Biochemist: The target is a type II toxin-antitoxin system YafQ family toxin from Campylobacterales.

Target sequence: MLKLKIENSFKRDVKIAYKQGLKQDEIEPIIHKLLSQELLEPKYKDHKLQGDLKDFRECHIKPDLLLIYQVKQDSLHLVRIGSHSHLFK

Starting nanobody, numbered sequentially along the chain: EVQLVESGGGLVQAGGSLRLSCAASGFTIDTYFIGWYRQAPGKQRVVVASIFDGIYTYYPDSVKGRFTISRDNAKNTVYLQMNSLKPEDTAVYYCAKSEDSDSPIDHWGQGTQVTVSS

The two are predicted to dock like this:
């Protein structure tokens, strides 16, 4: 199981997401699968990002709620969470 | 000053239940990993539950289904509900604070003794 590291940007983002209606049961199962390095179900659209972000991955917690994360050195880093417009303005 | 104060330990019969509390001061629990650890006589301190608010809970197989970690952010307090206790659960239980899920631990509480008699 990977080690979990939560970046300060994610800590700020996730508080906003909870105020906007994120539920714990929508995100926690996904985090556990990522920590176990299990494949996510196709509906989460988990994929590598391209270009300057090629070392990062993205998945869709909900249709317009994206998780940006990275796996490095046996750790899962939670980097950002939010709508496409919030994360990519 | 960061402090973690455990309470709720005691003597209980096998099959019984206890609820431990960890009152935190000097920081808010919602931005850190908070964990419960136990140390049996002659053994190393091991994790039995860990939580990061709204994102992550962890239990080793030895306690999964019997122990539940929870929190009350308004009281800045973390709890461990222990059900179906067994003599092998006898240990000193510690509350601990860290930046990540596994180490290093920033602060430990003083511990509370749990003794499960057969």
């Amino acid at each position: 199981m990977l080690k979990l590291k939560i970046e300060n940007s994610f800590k700020r983002d996730v508080k906003i997401a909870y105020k906007q209606g994120l539920k714990q049961d929508e995100i926690e199962p996904i985090i556990h699968k990522l920590l176990s390095q299990e494949l996510l179900e196709p509906k989460y659209k988990d994929h590598k990002l391209q270009g300057d972000l090629k070392d990062f991955r993205e998945c869709h917690i909900k249709p317009d709620l994206l998780l940006i994360y990275q796996v490095k050195q046996d750790s899962l880093h939670l980097v950002r969470i939010g709508s496409h417009s919030h994360l990519f303005k | 000053e960061v402090q973690l104060v455990e309470s709720g330990g005691g003597l209980v019969q096998a099959g019984g239940s206890l609820r431990l509390s960890c009152a935190a001061s000097g920081f808010t629990i919602d931005t850190y990993f908070i964990g419960w650890y136990r140390q049996a006589p002659g053994k190393q301190r091991v994790v039995v539950a860990s939580i990061f608010d709204g994102i992550y809970t962890y239990y080793p197989d030895s306690v999964k289904g019997r122990f539940t970690i929870s929190r009350d952010n308004a009281k800045n307090t973390v709890y461990l509900q222990m059900n179906s206790l067994k003599p092998e659960d006898t240990a000193v239980y510690y509350c601990a604070k860290s930046e990540d899920s596994d180490s290093p631990i920033d602060h430990w509480g003083q511990g509370t003794q749990v003794t499960v008699s057969s």

Structural biologist: None of these binders has been made or assayed, so all structures and effects on binding are predictions.

Biochemist: The first trial is G54I, in the nanobody's CDR2. What does the glycine touch, and what happens?

Structural biologist: Gly54 makes a backbone hydrogen bond to the target's Tyr18. With the swap, the modelled interface improves greatly. Ile54 lies against target Tyr18, Leu22 and Gln24, probably covering surface that glycine leaves bare, and binder Asp102 gains a salt bridge to target Lys5. This variant becomes the baseline, the design on which new swaps are made.

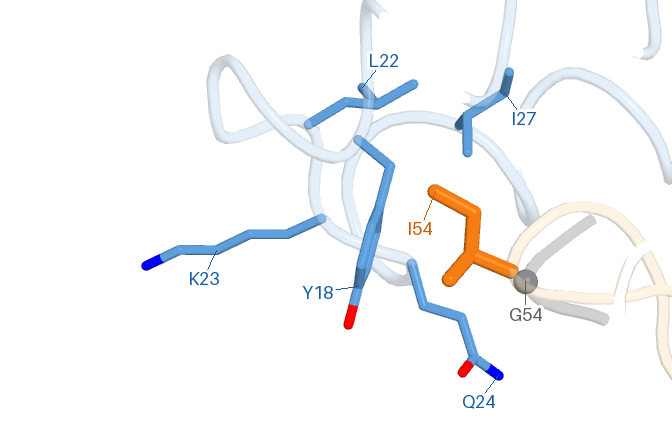
G54I, with the old residue in gray, the new in orange, and target residues including Tyr18, Leu22 and Gln24 in blue. Only one of the repeated predictions is pictured each time, with dashes for its possible hydrogen bonds; some don't hold up in repeat predictions, and the text doesn't count them.

Biochemist: What about I54G together with I55V?

Structural biologist: Ile54 has the contacts just described, and its neighbor Ile55 meets target Phe10, Val14, Ile27 and Ile31. The modelled interface deteriorates sharply. Gly54 returns to its backbone bond, while Val55 touches only Phe10 and Ile31. Undoing the previous swap could explain the loss, so valine cannot be judged from this pair.

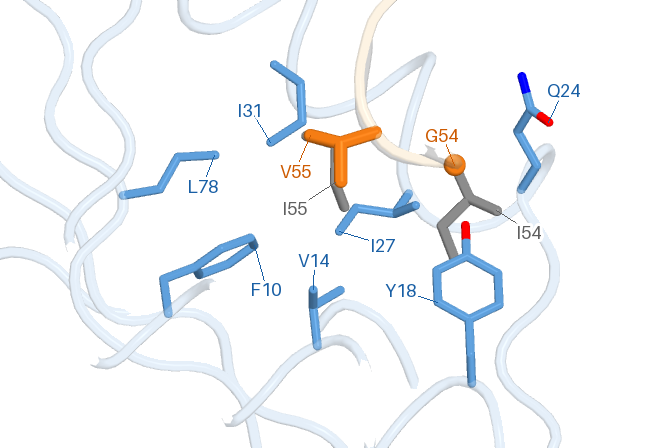
I54G and I55V beside target Phe10, Tyr18, Ile27 and Ile31.

Biochemist: How does I55R fare?

Structural biologist: It replaces the isoleucine set among target Phe10, Val14, Ile27 and Ile31. There is a large deterioration in the modelled interface, and no reliable placement emerges for Arg55. A long, charged side chain probably suits this hydrophobic patch between helices poorly.

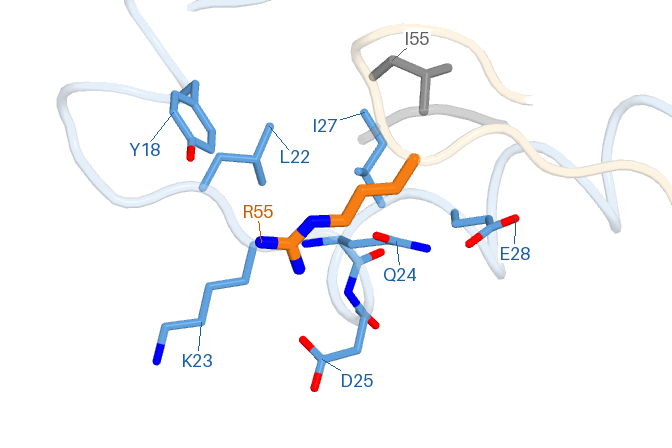
I55R laid onto the earlier pose, near target Tyr18, Gln24, Ile27 and Glu28.

Biochemist: Staying in CDR2, what does F52D do?

Structural biologist: Phe52 rests against target Ile6 and Lys11. The modelled interface deteriorates severely, and the binder shifts. Asp52 makes a backbone hydrogen bond to target Gln24, which binder Ile51 also touches, and binder Asp53 pairs with target Lys15. Meanwhile, binder Thr31 and Phe33 lose their contacts. The aromatic ring seems to help hold the original orientation.

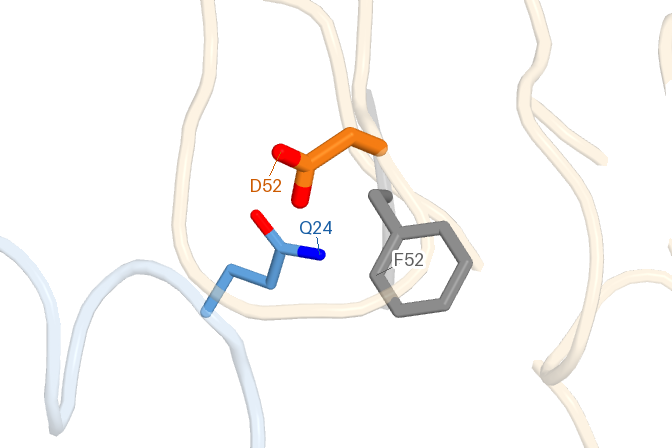
F52D near target Gln24, with the old binder laid onto the new pose.

Biochemist: This trial combines F33Y in CDR1 with S101V in CDR3. What is the result?

Structural biologist: Phe33 contacts Leu4 and Ile6 on a target strand, and Ser101 hydrogen-bonds to that leucine's backbone. Together the swaps make the modelled interface deteriorate markedly. Tyr33 keeps only Ile6, and Val101 just grazes Leu4. Other losses include the salt bridge from binder Glu99 to target Lys11. Valine lacks serine's hydroxyl and tyrosine brings one to a nonpolar contact, so either could be responsible.

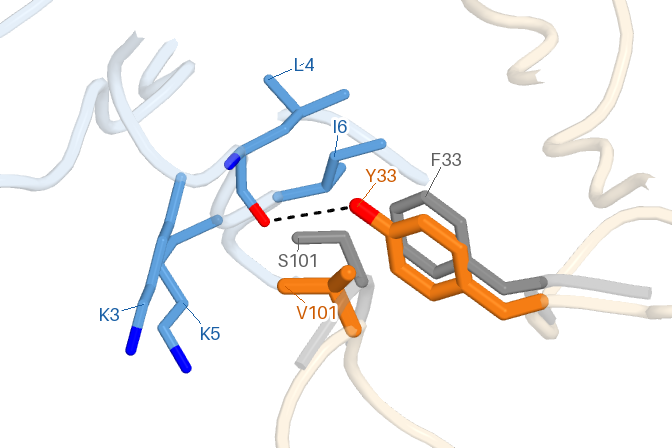
F33Y and S101V along target Lys3, Leu4, Lys5 and Ile6.

Biochemist: And I55V alone, with binder Ile54 in place?

Structural biologist: Ile55 again starts against target Phe10, Val14, Ile27 and Ile31. The modelled interface improves, and Val55 joins the baseline. It touches only Phe10 and Ile31, so the contacts do not explain the gain, though a smaller branched side chain may settle more easily. This also points to glycine as the problem when I55V accompanies I54G.

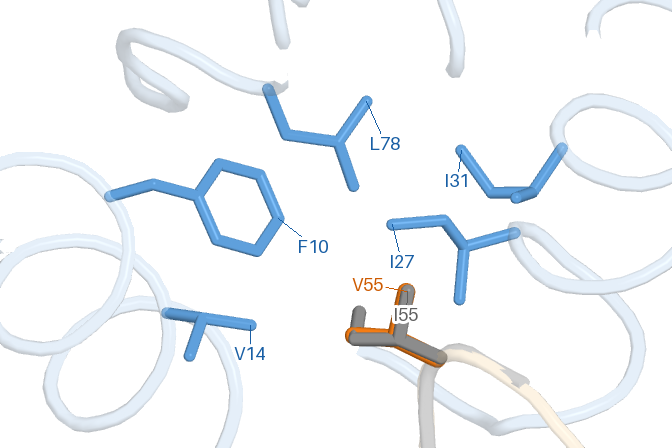
I55V among target Phe10, Val14, Ile27, Ile31 and Leu78.

Biochemist: What follows from F52D plus V55L?

Structural biologist: Phe52 covers target Ile6 and Lys11, and Val55 meets target Phe10 and Ile31. The modelled interface deteriorates greatly, with neither new residue placed with any certainty. F52D is very damaging alone and may be enough to account for this.

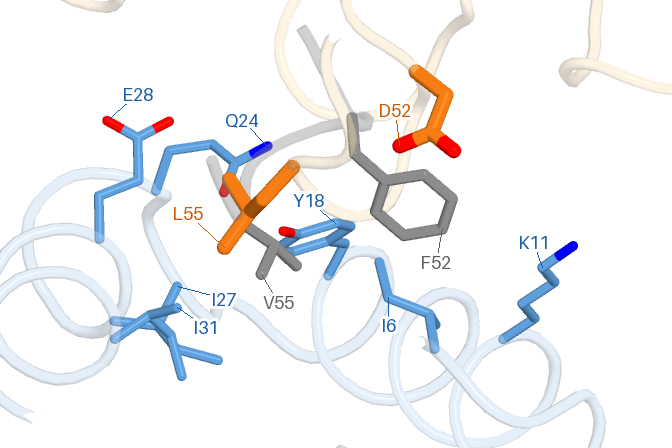
F52D and V55L with target Ile6, Lys11, Ile27 and Ile31.

Biochemist: Suppose T31D, in CDR1, comes with I54G?

Structural biologist: Thr31 has a backbone hydrogen bond to target Lys11, while Ile54 touches target Tyr18, Leu22 and Gln24. The modelled interface deteriorates. Asp31 keeps the bond and adds a salt bridge to target Lys15, but Gly54 offers only its backbone bond to Tyr18. Target Lys5 also switches partners, from binder Asp102 to Asp100. The lost packing probably outweighs whatever the new charge provides.

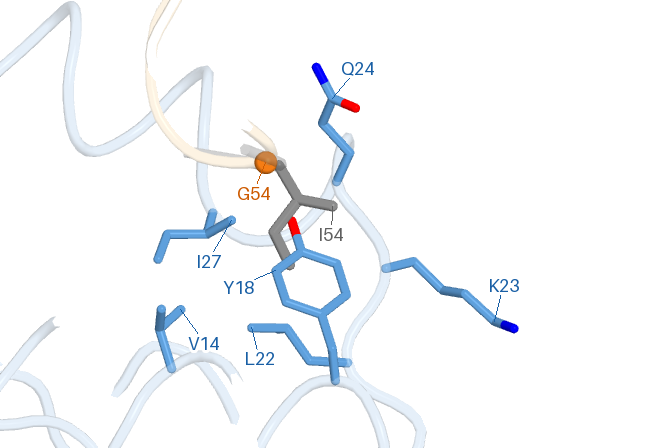
The I54G swap near target Val14, Tyr18, Leu22 and Gln24.

Biochemist: How about V55N?

Structural biologist: Val55 sits against target Phe10 and Ile31. With asparagine, the modelled interface deteriorates steeply, and the prediction cannot settle where Asn55 goes. Asparagine is not much larger than valine, so the likely difficulty is burying a polar amide among hydrophobic side chains.

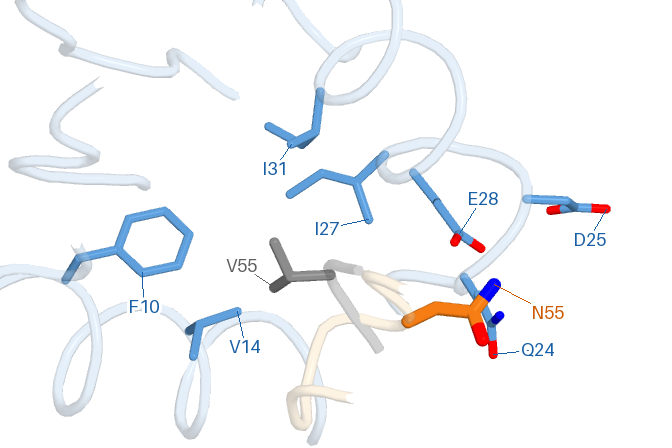
V55N laid onto the earlier pose, near target Phe10, Val14, Ile27 and Ile31.

Biochemist: What happens with F33P?

Structural biologist: The Phe33 ring lies across target Leu4 and Ile6. Deterioration of the modelled interface is large, and Pro33 has no dependable position. Proline removes the aromatic surface and constrains the backbone, and either effect could matter.

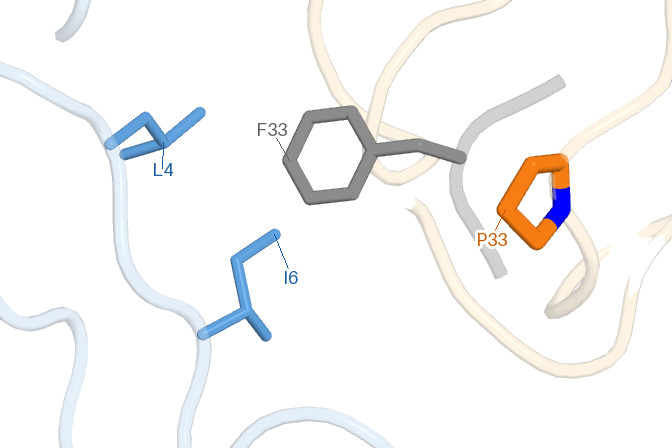
F33P beside target Leu4 and Ile6.

Biochemist: And F33V combined with I54G?

Structural biologist: Phe33 covers target Leu4 and Ile6, and Ile54 covers target Tyr18, Leu22 and Gln24. The modelled interface deteriorates heavily. Val33 only brushes Ile6, and Gly54 makes its backbone bond to Tyr18. Contacts appear elsewhere, including a backbone hydrogen bond from binder Asp53 to target Tyr18, but they apparently cannot replace the lost hydrophobic bulk. Each swap's share is unclear.

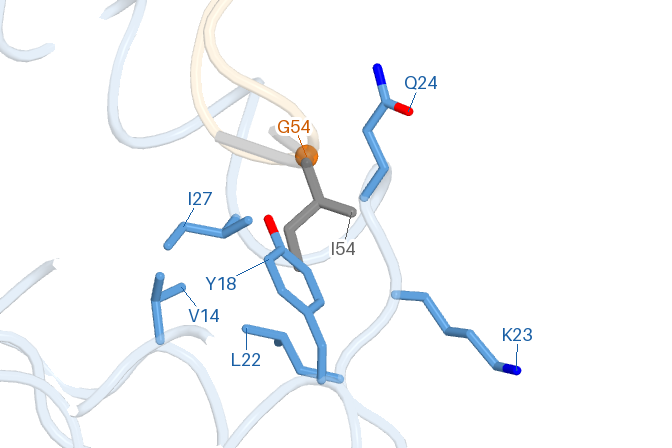
The I54G swap with target Tyr18, Leu22, Gln24 and Ile27.

Biochemist: The next trial pairs T31D with D53S. How does it compare?

Structural biologist: Thr31 has its backbone bond to target Lys11, and Asp53 scarcely reaches target Val14. Here the modelled interface improves, and both swaps enter the baseline. Asp31 keeps the bond and forms a salt bridge with target Lys15, while Ser53 remains marginal. Binder Ile54 now reaches target Ile27, and binder Asp100 pairs with target Lys5. Better placement of negative charge is plausible, but neither swap is tried alone.

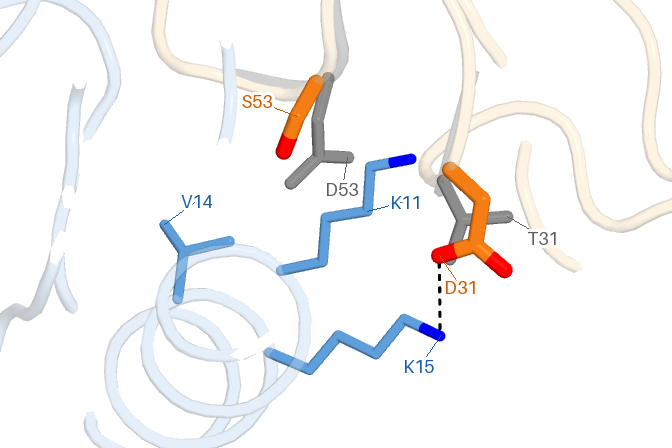
T31D and D53S near target Lys11, Val14 and Lys15.

Biochemist: What does P104D do in CDR3?

Structural biologist: Pro104 makes no consistent contact with the target. The modelled interface is essentially unchanged, so the baseline keeps proline. Asp104 finds no lasting partner either, presumably because it lies too far away.

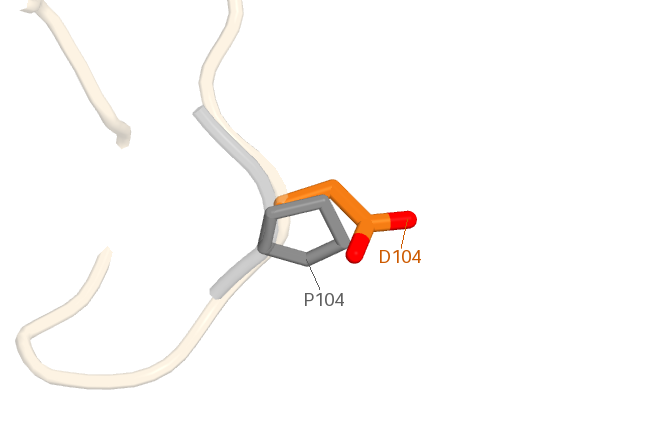
P104D, with no target residue close enough to be drawn.

Biochemist: Back in CDR2, what about I54S?

Structural biologist: In this baseline, Ile54 spans target Val14, Tyr18, Leu22, Gln24 and Ile27. The modelled interface deteriorates sharply. Ser54 retains Tyr18 and Gln24 but loses the aliphatic partners, suggesting that it is too small and polar for the site.

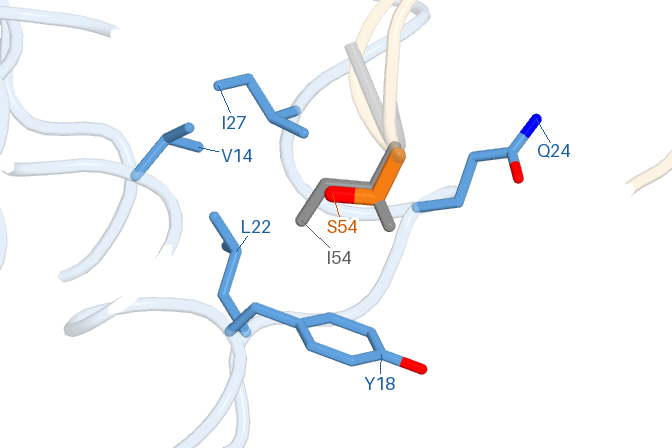
I54S among target Val14, Tyr18, Leu22, Gln24 and Ile27.

Biochemist: And I54Q alongside Y56L?

Structural biologist: Ile54 fills that same site, and Tyr56 leans on target Leu4, His32 and Leu35. The pair brings a major deterioration of the modelled interface, with a shifted pose. Gln54 keeps only target Tyr18, and Leu56 moves to target Ile6 and Leu78. Binder Val55 and Thr57 pick up target Gln24, while binder Asp31, Phe33 and Phe52 each lose an interaction. The original side chains may help set the orientation, though their roles cannot be separated here.

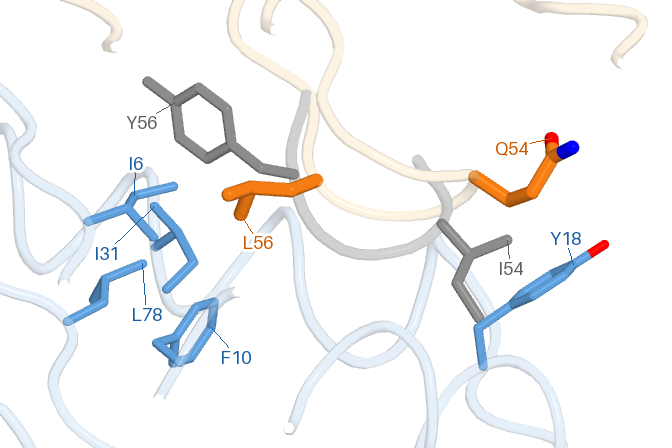
I54Q and Y56L near target Ile6, Tyr18 and Leu78, with the old binder laid onto the new pose.

Biochemist: What comes of T57R with S98A?

Structural biologist: Thr57 makes backbone hydrogen bonds to target Glu28 and His32, and its side chain touches and hydrogen-bonds to Glu28. Ser98, in CDR3, has no stable target contact. The modelled interface stays about level, and neither swap is kept. Arg57 preserves the backbone bonds and forms a salt bridge with Glu28, Ala98 stays uninvolved, and binder Asp100 loses its bridge to target Lys5. The gains and losses may cancel.

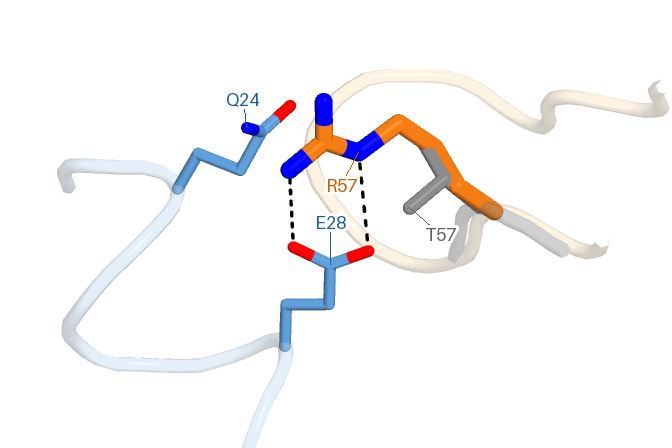
The T57R swap beside target Gln24 and Glu28.

Biochemist: How does I54H turn out?

Structural biologist: Ile54 reaches target Val14, Tyr18, Leu22, Gln24 and Ile27. With histidine, the modelled interface deteriorates greatly. His54 engages only Tyr18, through packing and a backbone hydrogen bond. Bulk alone seems insufficient, since this flat, polar ring does not reproduce isoleucine's contacts.

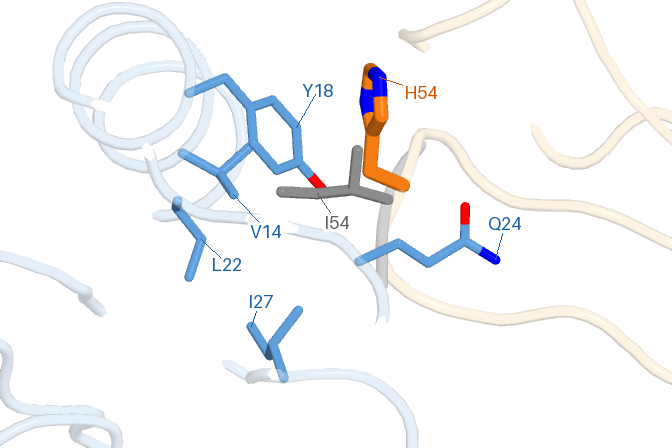
I54H with target Val14, Tyr18, Leu22, Gln24 and Ile27.

Biochemist: What about V55L by itself?

Structural biologist: Val55 contacts target Phe10 and Ile31. The modelled interface deteriorates, so valine stays. Leu55 keeps Phe10 but trades Ile31 for target Ile27. Since valine also outperforms isoleucine, the site appears to prefer a compact hydrophobic residue.

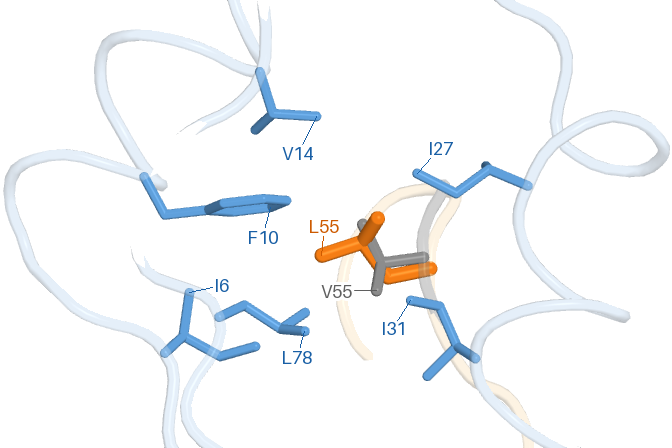
V55L among target Phe10, Val14, Ile27 and Ile31.

Biochemist: What happens with T28D in CDR1 and S103G in CDR3?

Structural biologist: Neither Thr28 nor Ser103 touches the target consistently. With both replaced, the modelled interface improves, and the pair is carried forward. Asp28 forms a salt bridge to target Lys15, while Gly103 has no regular partner. Binder Val55 exchanges target Ile31 for Ile27, and binder Asp102 loses its bridge to target Lys3. The added charge pairing is a plausible cause, but glycine could also relax CDR3.

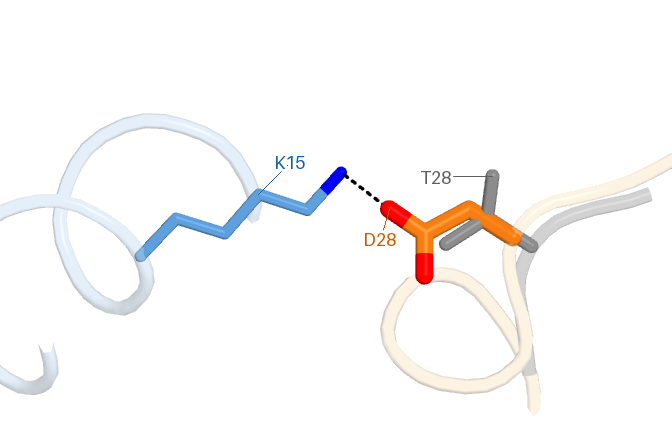
The T28D swap near target Lys15.

Biochemist: Which design ranks best overall?

Structural biologist: That last variant, carrying T28D, T31D, D53S, G54I, I55V and S103G. Its modelled interface improves greatly over the start and is predicted with confidence.

Final sequence: EVQLVESGGGLVQAGGSLRLSCAASGFDIDDYFIGWYRQAPGKQRVVVASIFSIVYTYYPDSVKGRFTISRDNAKNTVYLQMNSLKPEDTAVYYCAKSEDSDGPIDHWGQGTQVTVSS

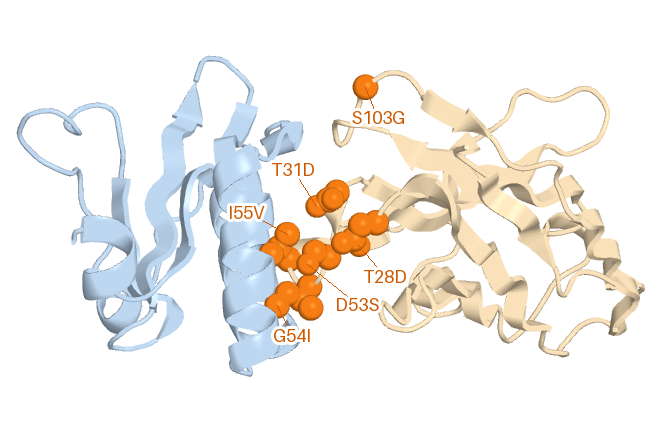
The final complex, with the target pale blue, the binder pale orange and side chains that differ from the start as orange spheres.

Biochemist: So what does this target want from a binder?

Structural biologist: The predictions favor a closely fitted hydrophobic center in CDR2. Binder position 54 does best with isoleucine, reaching across target Val14, Tyr18, Leu22, Gln24 and Ile27. Position 55 does best with the smaller valine, against target Phe10. They also favor keeping binder Phe33 over target Leu4 and Ile6, and binder Phe52 over target Ile6 and Lys11.

The best model retains binder Tyr56 against target Leu4, His32 and Leu35, and binder Ser101 bonded to the Leu4 backbone, though neither is varied alone. Binder position 57 makes its backbone bonds to target Glu28 and His32 with either threonine or arginine.

Around this center, the favored designs set acidic residues opposite the target's lysines: binder Asp28 and Asp31 with Lys15, Glu99 with Lys11, and Asp100 with Lys5. That evidence is less direct, because the added aspartates arrive in paired swaps, and an acid out of reach at position 104 brings no gain. For predicted binding, avoid glycine or polar residues at binder position 54, larger or polar ones at 55, aspartate at 52 and proline at 33, and do not give up central packing for a salt bridge at the edge.